# Nanobody design against a CinA C-terminal domain-containing protein

The target is a CinA C-terminal domain-containing protein from Pseudomonadota.

Target sequence: MQSVEQVVSFLEKYQLSLVTAESCTGGMMASLLAGVPGCGAVLDRGYVAYSPEAKQQCLGVDPGTIARYGLTSEEVAREMALGALDNSEANVALANTGLAEAEGEMDGLVCFACAMLMDGEPWVVSEHLRFDGERNQVREAAARHGLLQLPYYYERLRQAVAAKLPIEAAGG

Starting nanobody, numbered sequentially: QVQLQESGGGLVQPGGSLRLSCAASGDVDSIERVGWYRQSPGKQRELVATILSDGATAHVYSVKGRFTISRENAKNAWYLQMNSLKPEDTGVYYCHAVLSNMRESWGQGTQVTVSS

The two are predicted to dock like this:
Amino acid sequence: MQSVEQVVSFLEKYQLSLVTAESCTGGMMASLLAGVPGCGAVLDRGYVAYSPEAKQQCLGVDPGTIARYGLTSEEVAREMALGALDNSEANVALANTGLAEAEGEMDGLVCFACAMLMDGEPWVVSEHLRFDGERNQVREAAARHGLLQLPYYYERLRQAVAAKLPIEAAGG
Amino acid sequence: QVQLQESGGGLVQPGGSLRLSCAASGDVDSIERVGWYRQSPGKQRELVATILSDGATAHVYSVKGRFTISRENAKNAWYLQMNSLKPEDTGVYYCHAVLSNMRESWGQGTQVTVSS
């Protein structure tokens, strides 16, 4: 049984409409969902934005955030998710920005963010991981990880809203 | 339903090693992903390392080259090998599973303390 089919069922169950914002995964999060019959009920749209300029123009990422934290940062991923949410009909956004192949410590680093509208307000959570393997193995694993994390992100955001507590980002 | 039980925590000096174990019981064939989370004093739980059902692994930047997650299918067990431990690695470590039905399961946690 494919776990991607279960992600679609999860989104339907909670009446979530998803927008994706992807860098190194190249649209693979959206593509995995699109492979499931009936995904049109839960997938609103997807953005693929590699360049700093694309992130700024398509998703409203602040150039100051890129300058301060770098392209592969939770701070940029959070702005990608918030921008995707703001520029779509979706009520949940899932973003990543990463380096599927790089020299040294940045090799395989992917930052994720999930943003949701809850009670009319945007809430966001983020994390980062360094994936092992060759470039395309990293891209595939990152895409699946982001999708599989949706129940965890959803519950963290629901708990934060219920308790009225801020959710820490990796930079904060 | 999946139940997770962690073990292997303890007190260790900086530079030392520990191996955490997570044993799963119940509907273990439904596990799609296992992750290790840690909760440092005064902070929220954070993902440290993860392994997907196809064997793909990932970890947070702060544990680069020091932590290794692995799986032993015959025992329905997952491990976190922690080398070159630092005081900032101190916290409660939790095993976490995401199932094929998108439900989650958490272990009770095991304490890791790194101090001289």

All structures and binding outcomes here are computed predictions, not measurements.

## The edges of CDR2 and CDR3

The first variant is A58->M, in the nanobody's CDR2, where alanine rests against target L129 and F131. The calculation strongly disfavors it and finds no reliable binding arrangement. There is probably too little room beside this target strand for methionine.

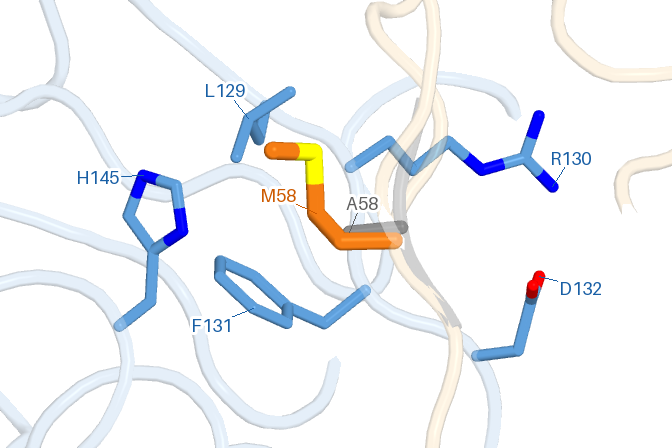
A58->M overlaid on the earlier pose near target L129 and F131, with the old side chain gray, the new one orange and target residues blue. Dashes in these pictures mark polar contacts in a single prediction; a bond that most other predictions lack is treated as absent in the text.

E104->Q changes a CDR3 glutamate lying against target Y152. Predicted binding is greatly improved, and this becomes the working design. Glutamine contacts target P151 and Y152 and hydrogen-bonds to the P151 backbone, while binder S53 gains a hydrogen bond to target R144. The likely advantage is that an amide can donate to a backbone carbonyl, which a carboxylate cannot.

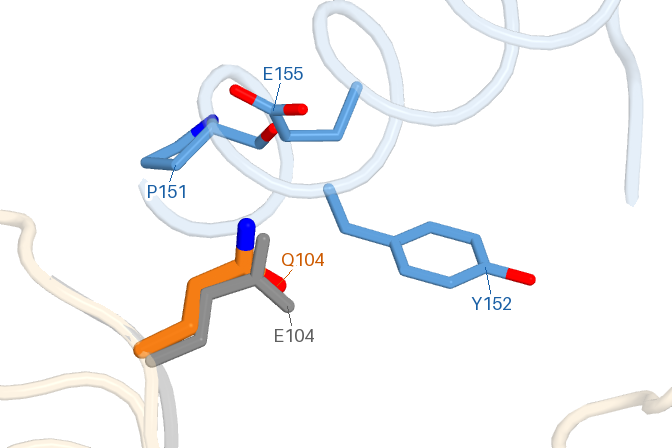
E104->Q with target P151, Y152 and E155.

N101->V replaces a CDR3 asparagine that only grazes target Q6. It is predicted to be highly deleterious, leaving no credible complex. So faint a contact does not explain this; asparagine may support the loop's shape.

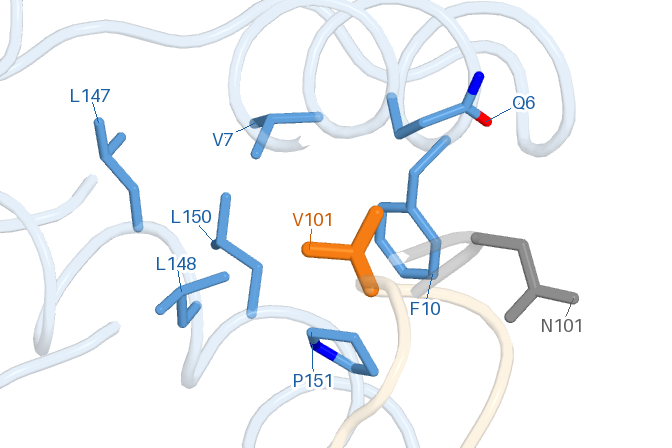
N101->V overlaid on the earlier pose near target Q6, V7 and F10.

## The helical face and the neighboring strand

The next variant combines E32->T, D54->E and M102->I. Binder E32 and D54 both form salt bridges with target R144, and E32 also touches S3 and L148. Binder M102 lies in a largely hydrophobic patch of target Q6, V7, F10, L148 and P151. Predicted binding is sharply reduced, with no dependable pose. Both charge pairing and packing may suffer, but the effects cannot be separated.

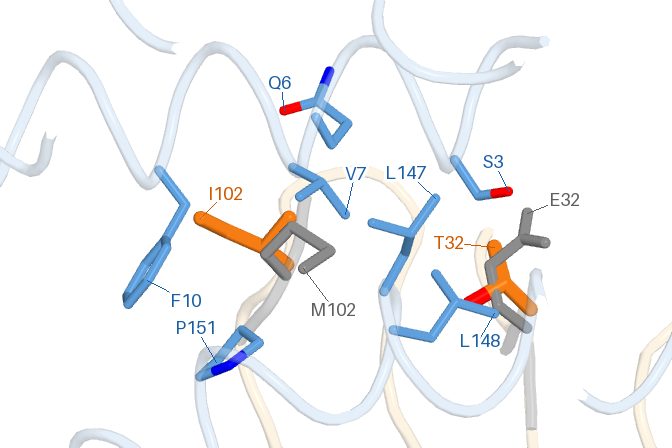
M102->I and E32->T with target S3, F10, L148 and P151.

A56->P, V98->L and M102->Q alter the same methionine and two residues that brush target A141 and L148, respectively. The combination is strongly disfavored by the calculation, which cannot place it convincingly. A polar amide in the hydrophobic patch is one possible cause, and proline's constraint on CDR2 is another.

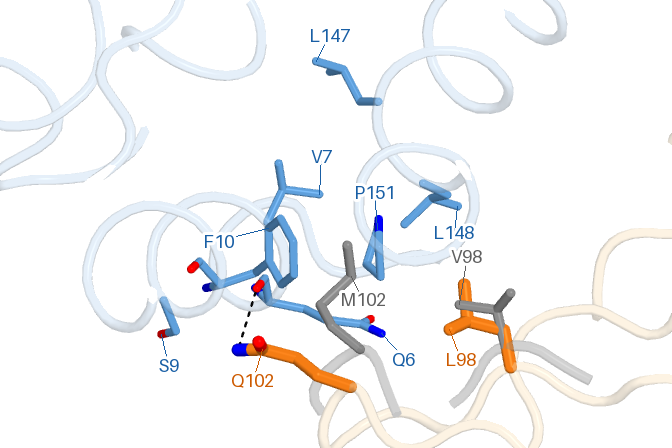
M102->Q and V98->L with target V7, F10, L148 and P151.

T57->V, A58->E and S100->V come together. Binder T57 hydrogen-bonds to target D132, including backbone to backbone; A58 meets target L129 and F131; and S100 skims target S3 and Q6. Predicted binding falls steeply, and no trustworthy pose emerges. Losing the threonine hydroxyl or pressing a charge against hydrophobic residues could each contribute.

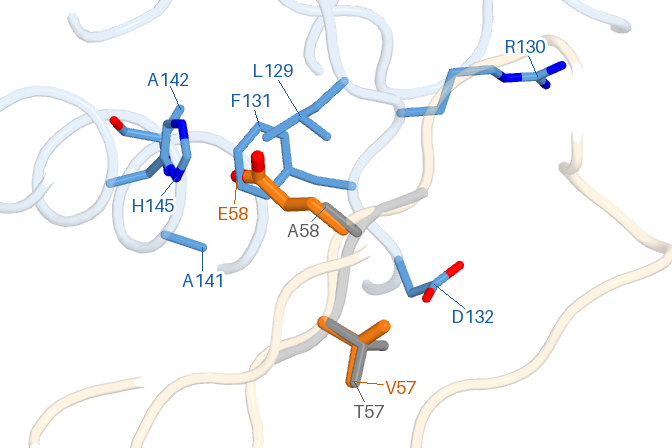
A58->E and T57->V overlaid on the earlier pose near target L129, F131 and D132.

S53->W replaces the CDR2 serine hydrogen-bonded to target R144. This is predicted to be very deleterious. Tryptophan lies against the arginine, but binder D54 loses its salt bridge and binder L52 shifts from R144 to target A141. The bulky ring seems to disrupt the polar network around the arginine.

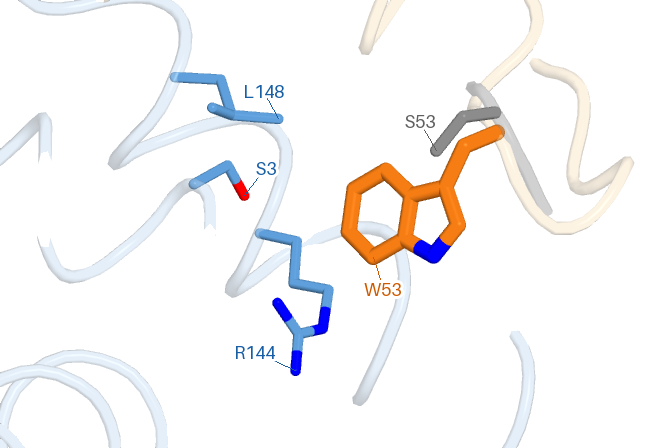
S53->W with target S3, R144 and L148.

M102->I is now tried alone in the patch around target V7, F10 and L148. Predicted binding is reduced. Isoleucine reaches target S3 but loses L148, and the hydrogen bonds from binder S53 and Q104 disappear. A side chain branched close to the backbone may fit this patch poorly.

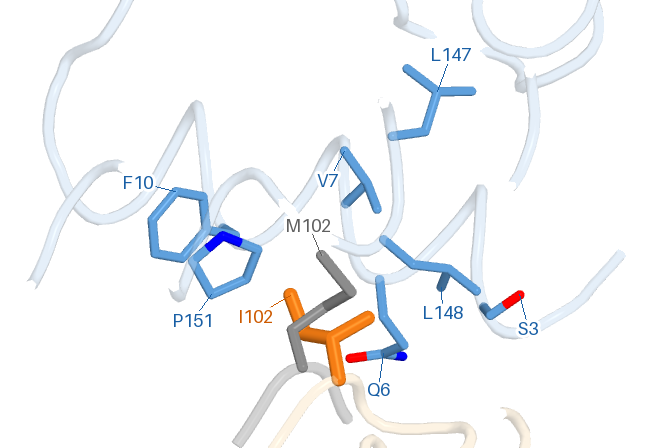
M102->I with target S3, V7, F10, L148 and P151.

L52->P, A58->L and H59->F all fall in CDR2. The original residues touch target R144, rest on L129 and F131, and pair with the R130 backbone, respectively. The calculation heavily disfavors the variant and gives no reliable pose. Crowding at position 58 is again plausible, though proline could also distort the loop.

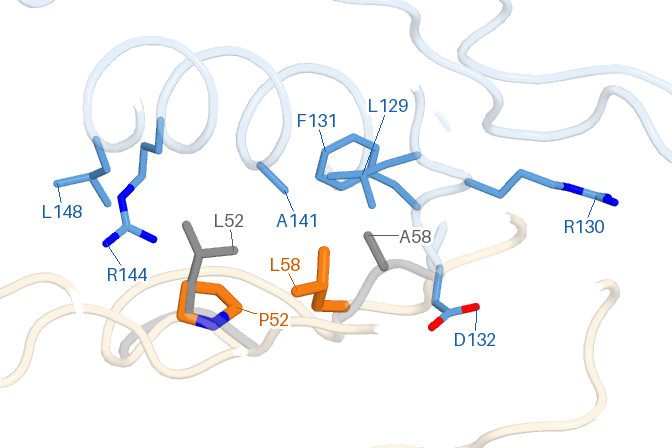
A58->L and L52->P overlaid on the earlier pose near target L129, F131 and R144.

T50->D changes a CDR2 threonine in marginal contact with target L129 and H145. Predicted binding is much reduced. Aspartate gains a hydrogen bond to H145, while binder S53 loses its bond to target R144. The new bond probably cannot repay the cost of burying a charge beside leucine.

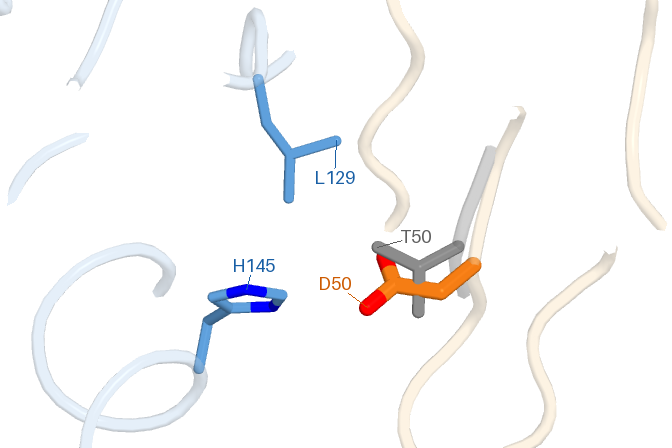
T50->D with target L129 and H145.

A58->V, M102->Y and Q104->V alter the binder's contacts with the target's L129/F131 strand, hydrophobic patch and P151 backbone, respectively. Together they are predicted to be severely deleterious, and the pose is unresolved. Two mutations add bulk and the third removes a hydrogen-bond donor, so none can be singled out.

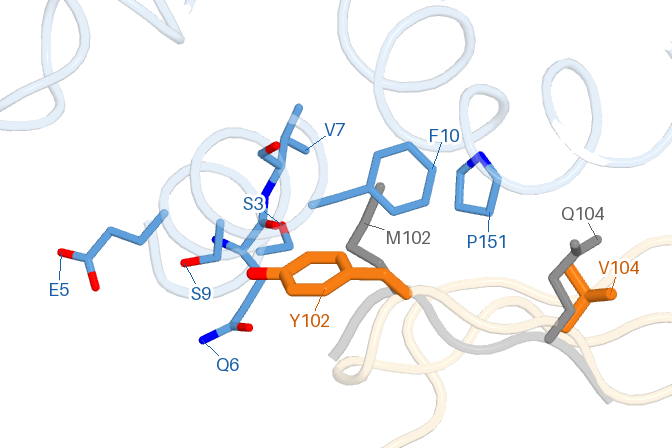
M102->Y and Q104->V overlaid on the earlier pose near target V7, F10 and P151.

M102->L puts another aliphatic residue in place of the methionine spanning target Q6, V7, F10, L148 and P151. Predicted binding is essentially unchanged, and the working design keeps methionine. Leucine retains Q6, V7 and P151, although the S53 and Q104 hydrogen bonds lapse as they do with isoleucine. Those losses therefore hardly explain isoleucine's penalty, and leucine's more distant branch point may simply fit better.

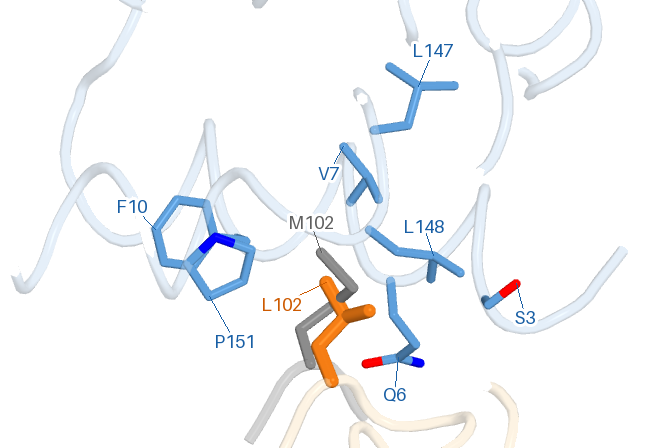
M102->L with target Q6, V7, F10 and P151.

## Around target R144 and P151

T50->L, D54->W and T57->N replace binder residues that graze target L129 and H145, form a salt bridge with R144, and hydrogen-bond to D132, respectively. The calculation strongly disfavors this set. Leucine contacts H145 and tryptophan contacts R144, while asparagine keeps only the backbone bond to D132. Binder L52 and S53 also lose their R144 contacts. The added packing apparently cannot replace the polar interactions.

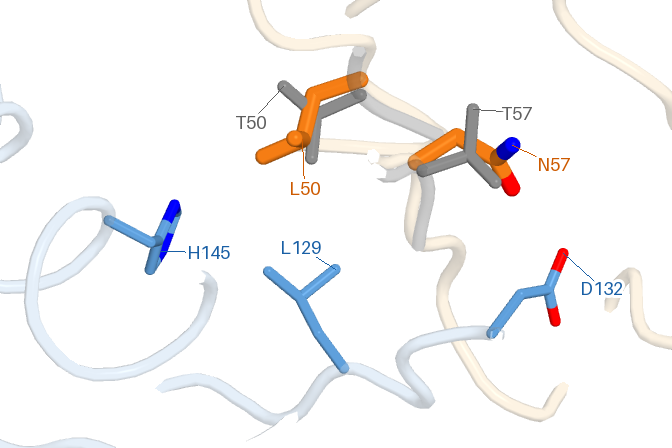
T57->N and T50->L with target L129, D132 and H145.

R33->L, S100->D and Q104->N follow. In CDR1, R33 hydrogen-bonds to target Q149; S100 lightly touches target S3 and Q6; and Q104 bonds to the target's P151 backbone. The variant is predicted to be deleterious. Leucine settles against target L148, aspartate stays peripheral, and asparagine makes no bond to P151, probably because it is too short. Binder Q44 also loses its bond to target R156, so the cause may be shared.

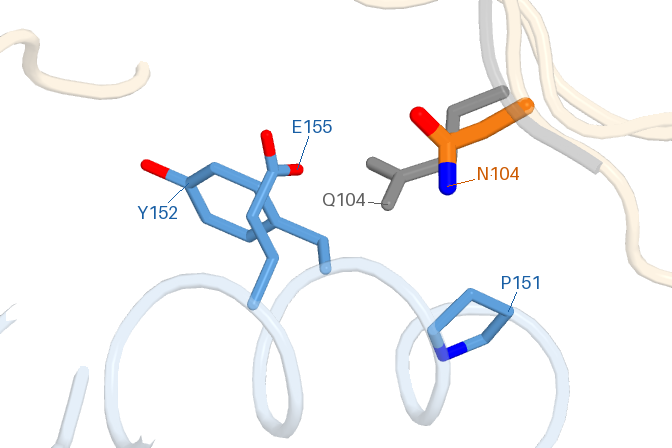
Q104->N with target P151, Y152 and E155.

A56->Y, M102->L and Q104->M change the binder residues beside target A141, in the hydrophobic patch and at the P151 backbone. Predicted binding drops sharply, with no convincing complex. Since M102->L is neutral alone, suspicion falls on tyrosine's bulk or the missing glutamine amide.

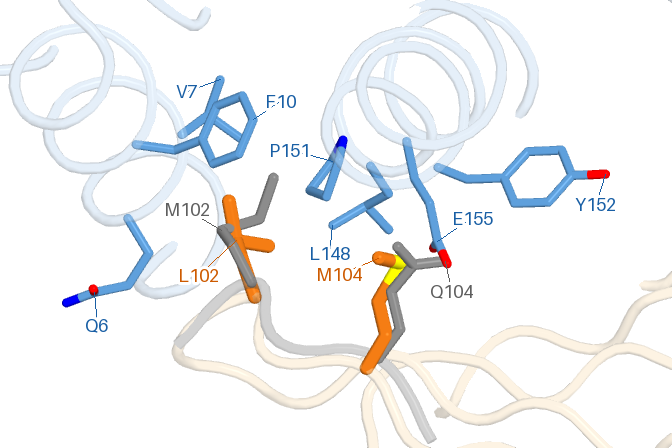
M102->L and Q104->M with target V7, F10, P151 and Y152.

S53->N revisits the serine hydrogen-bonded to target R144. It is predicted to be beneficial and joins the working design. Asparagine keeps that bond, so the contacts do not clearly explain the gain. Its carbonyl may meet the arginine at a better angle without tryptophan's bulk.

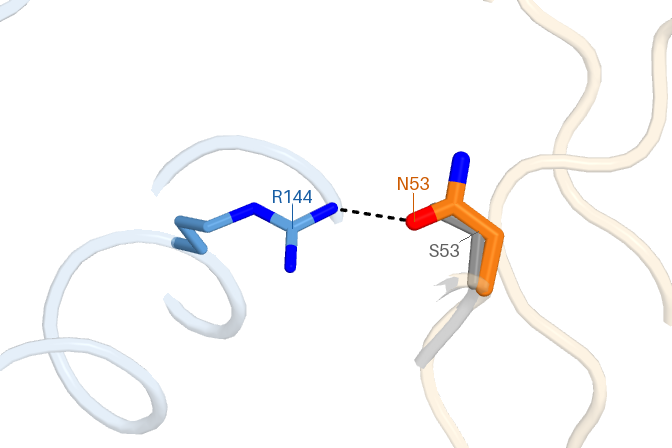
S53->N with target R144.

D54->Q replaces the aspartate that forms a salt bridge with target R144. The calculation disfavors it. Glutamine scarcely reaches the arginine, and binder L52 and N53 lose their contacts with it too, although binder V98 gains one with target L148. Aspartate likely holds R144 in place for its neighbors.

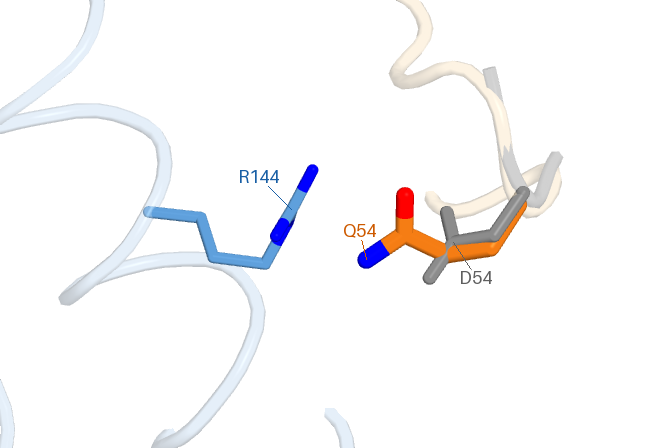
D54->Q with target R144.

R33->M, A58->G and R103->E are made together. Binder R33 now hydrogen-bonds to target H145 and Q149, A58 rests on target L129 and F131, and R103 sits near the like-charged target K13. Predicted binding is improved, and all three enter the working design. Methionine lies across target H145, L148 and Q149, glycine only skims the strand, and glutamate makes no stable target contact. Binder T50 now packs against L129 and H145, while binder E32 and R45 lose contacts with target S3 and Y152, respectively. Closer packing and relief of repulsion are both plausible, but no mutation is isolated.

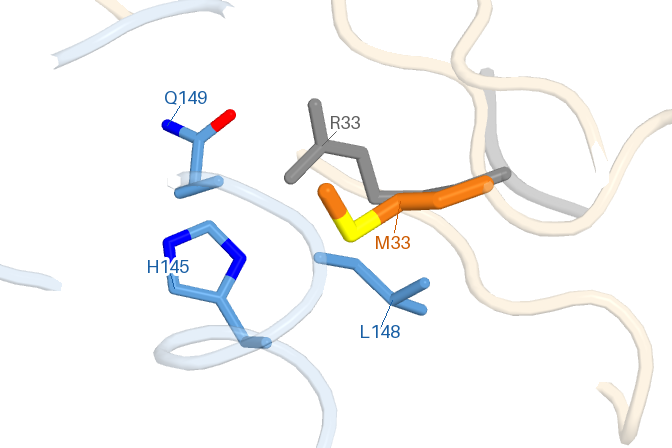
R33->M with target H145, L148 and Q149.

## The complete interface

The best design carries R33->M, S53->N, A58->G, R103->E and E104->Q. Its predicted binding is greatly improved over the start, and its interface is modelled with confidence.

Final sequence: QVQLQESGGGLVQPGGSLRLSCAASGDVDSIEMVGWYRQSPGKQRELVATILNDGATGHVYSVKGRFTISRENAKNAWYLQMNSLKPEDTGVYYCHAVLSNMEQSWGQGTQVTVSS

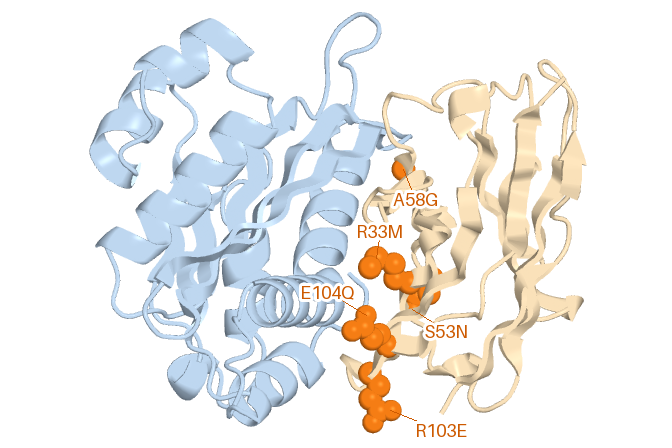
The final complex, with the target pale blue, the binder pale orange and side chains that differ from the start as orange spheres.

The predictions favor surrounding target R144 with compact acidic and polar groups: aspartate at binder position 54 and asparagine at 53, accompanied by E32 and L52. At the target's P151 backbone, they favor glutamine at 104. The patch around target V7, F10 and L148 suits methionine or leucine at 102.

Along the target's L129 to D132 strand, the calculations favor a very small residue at 58, between the backbone bonds of T57 and H59. Binder framework residues Y37, Q44, L47 and W106 add modelled contacts with target Q149, R156, L129 and Y152, though none is tested by mutation. M33, G58 and E103 are supported only as a set.

The predictions argue against bulk at binder positions 53 and 58, aspartate at 50, losing the charge at 54, valine at 101 and isoleucine at 102.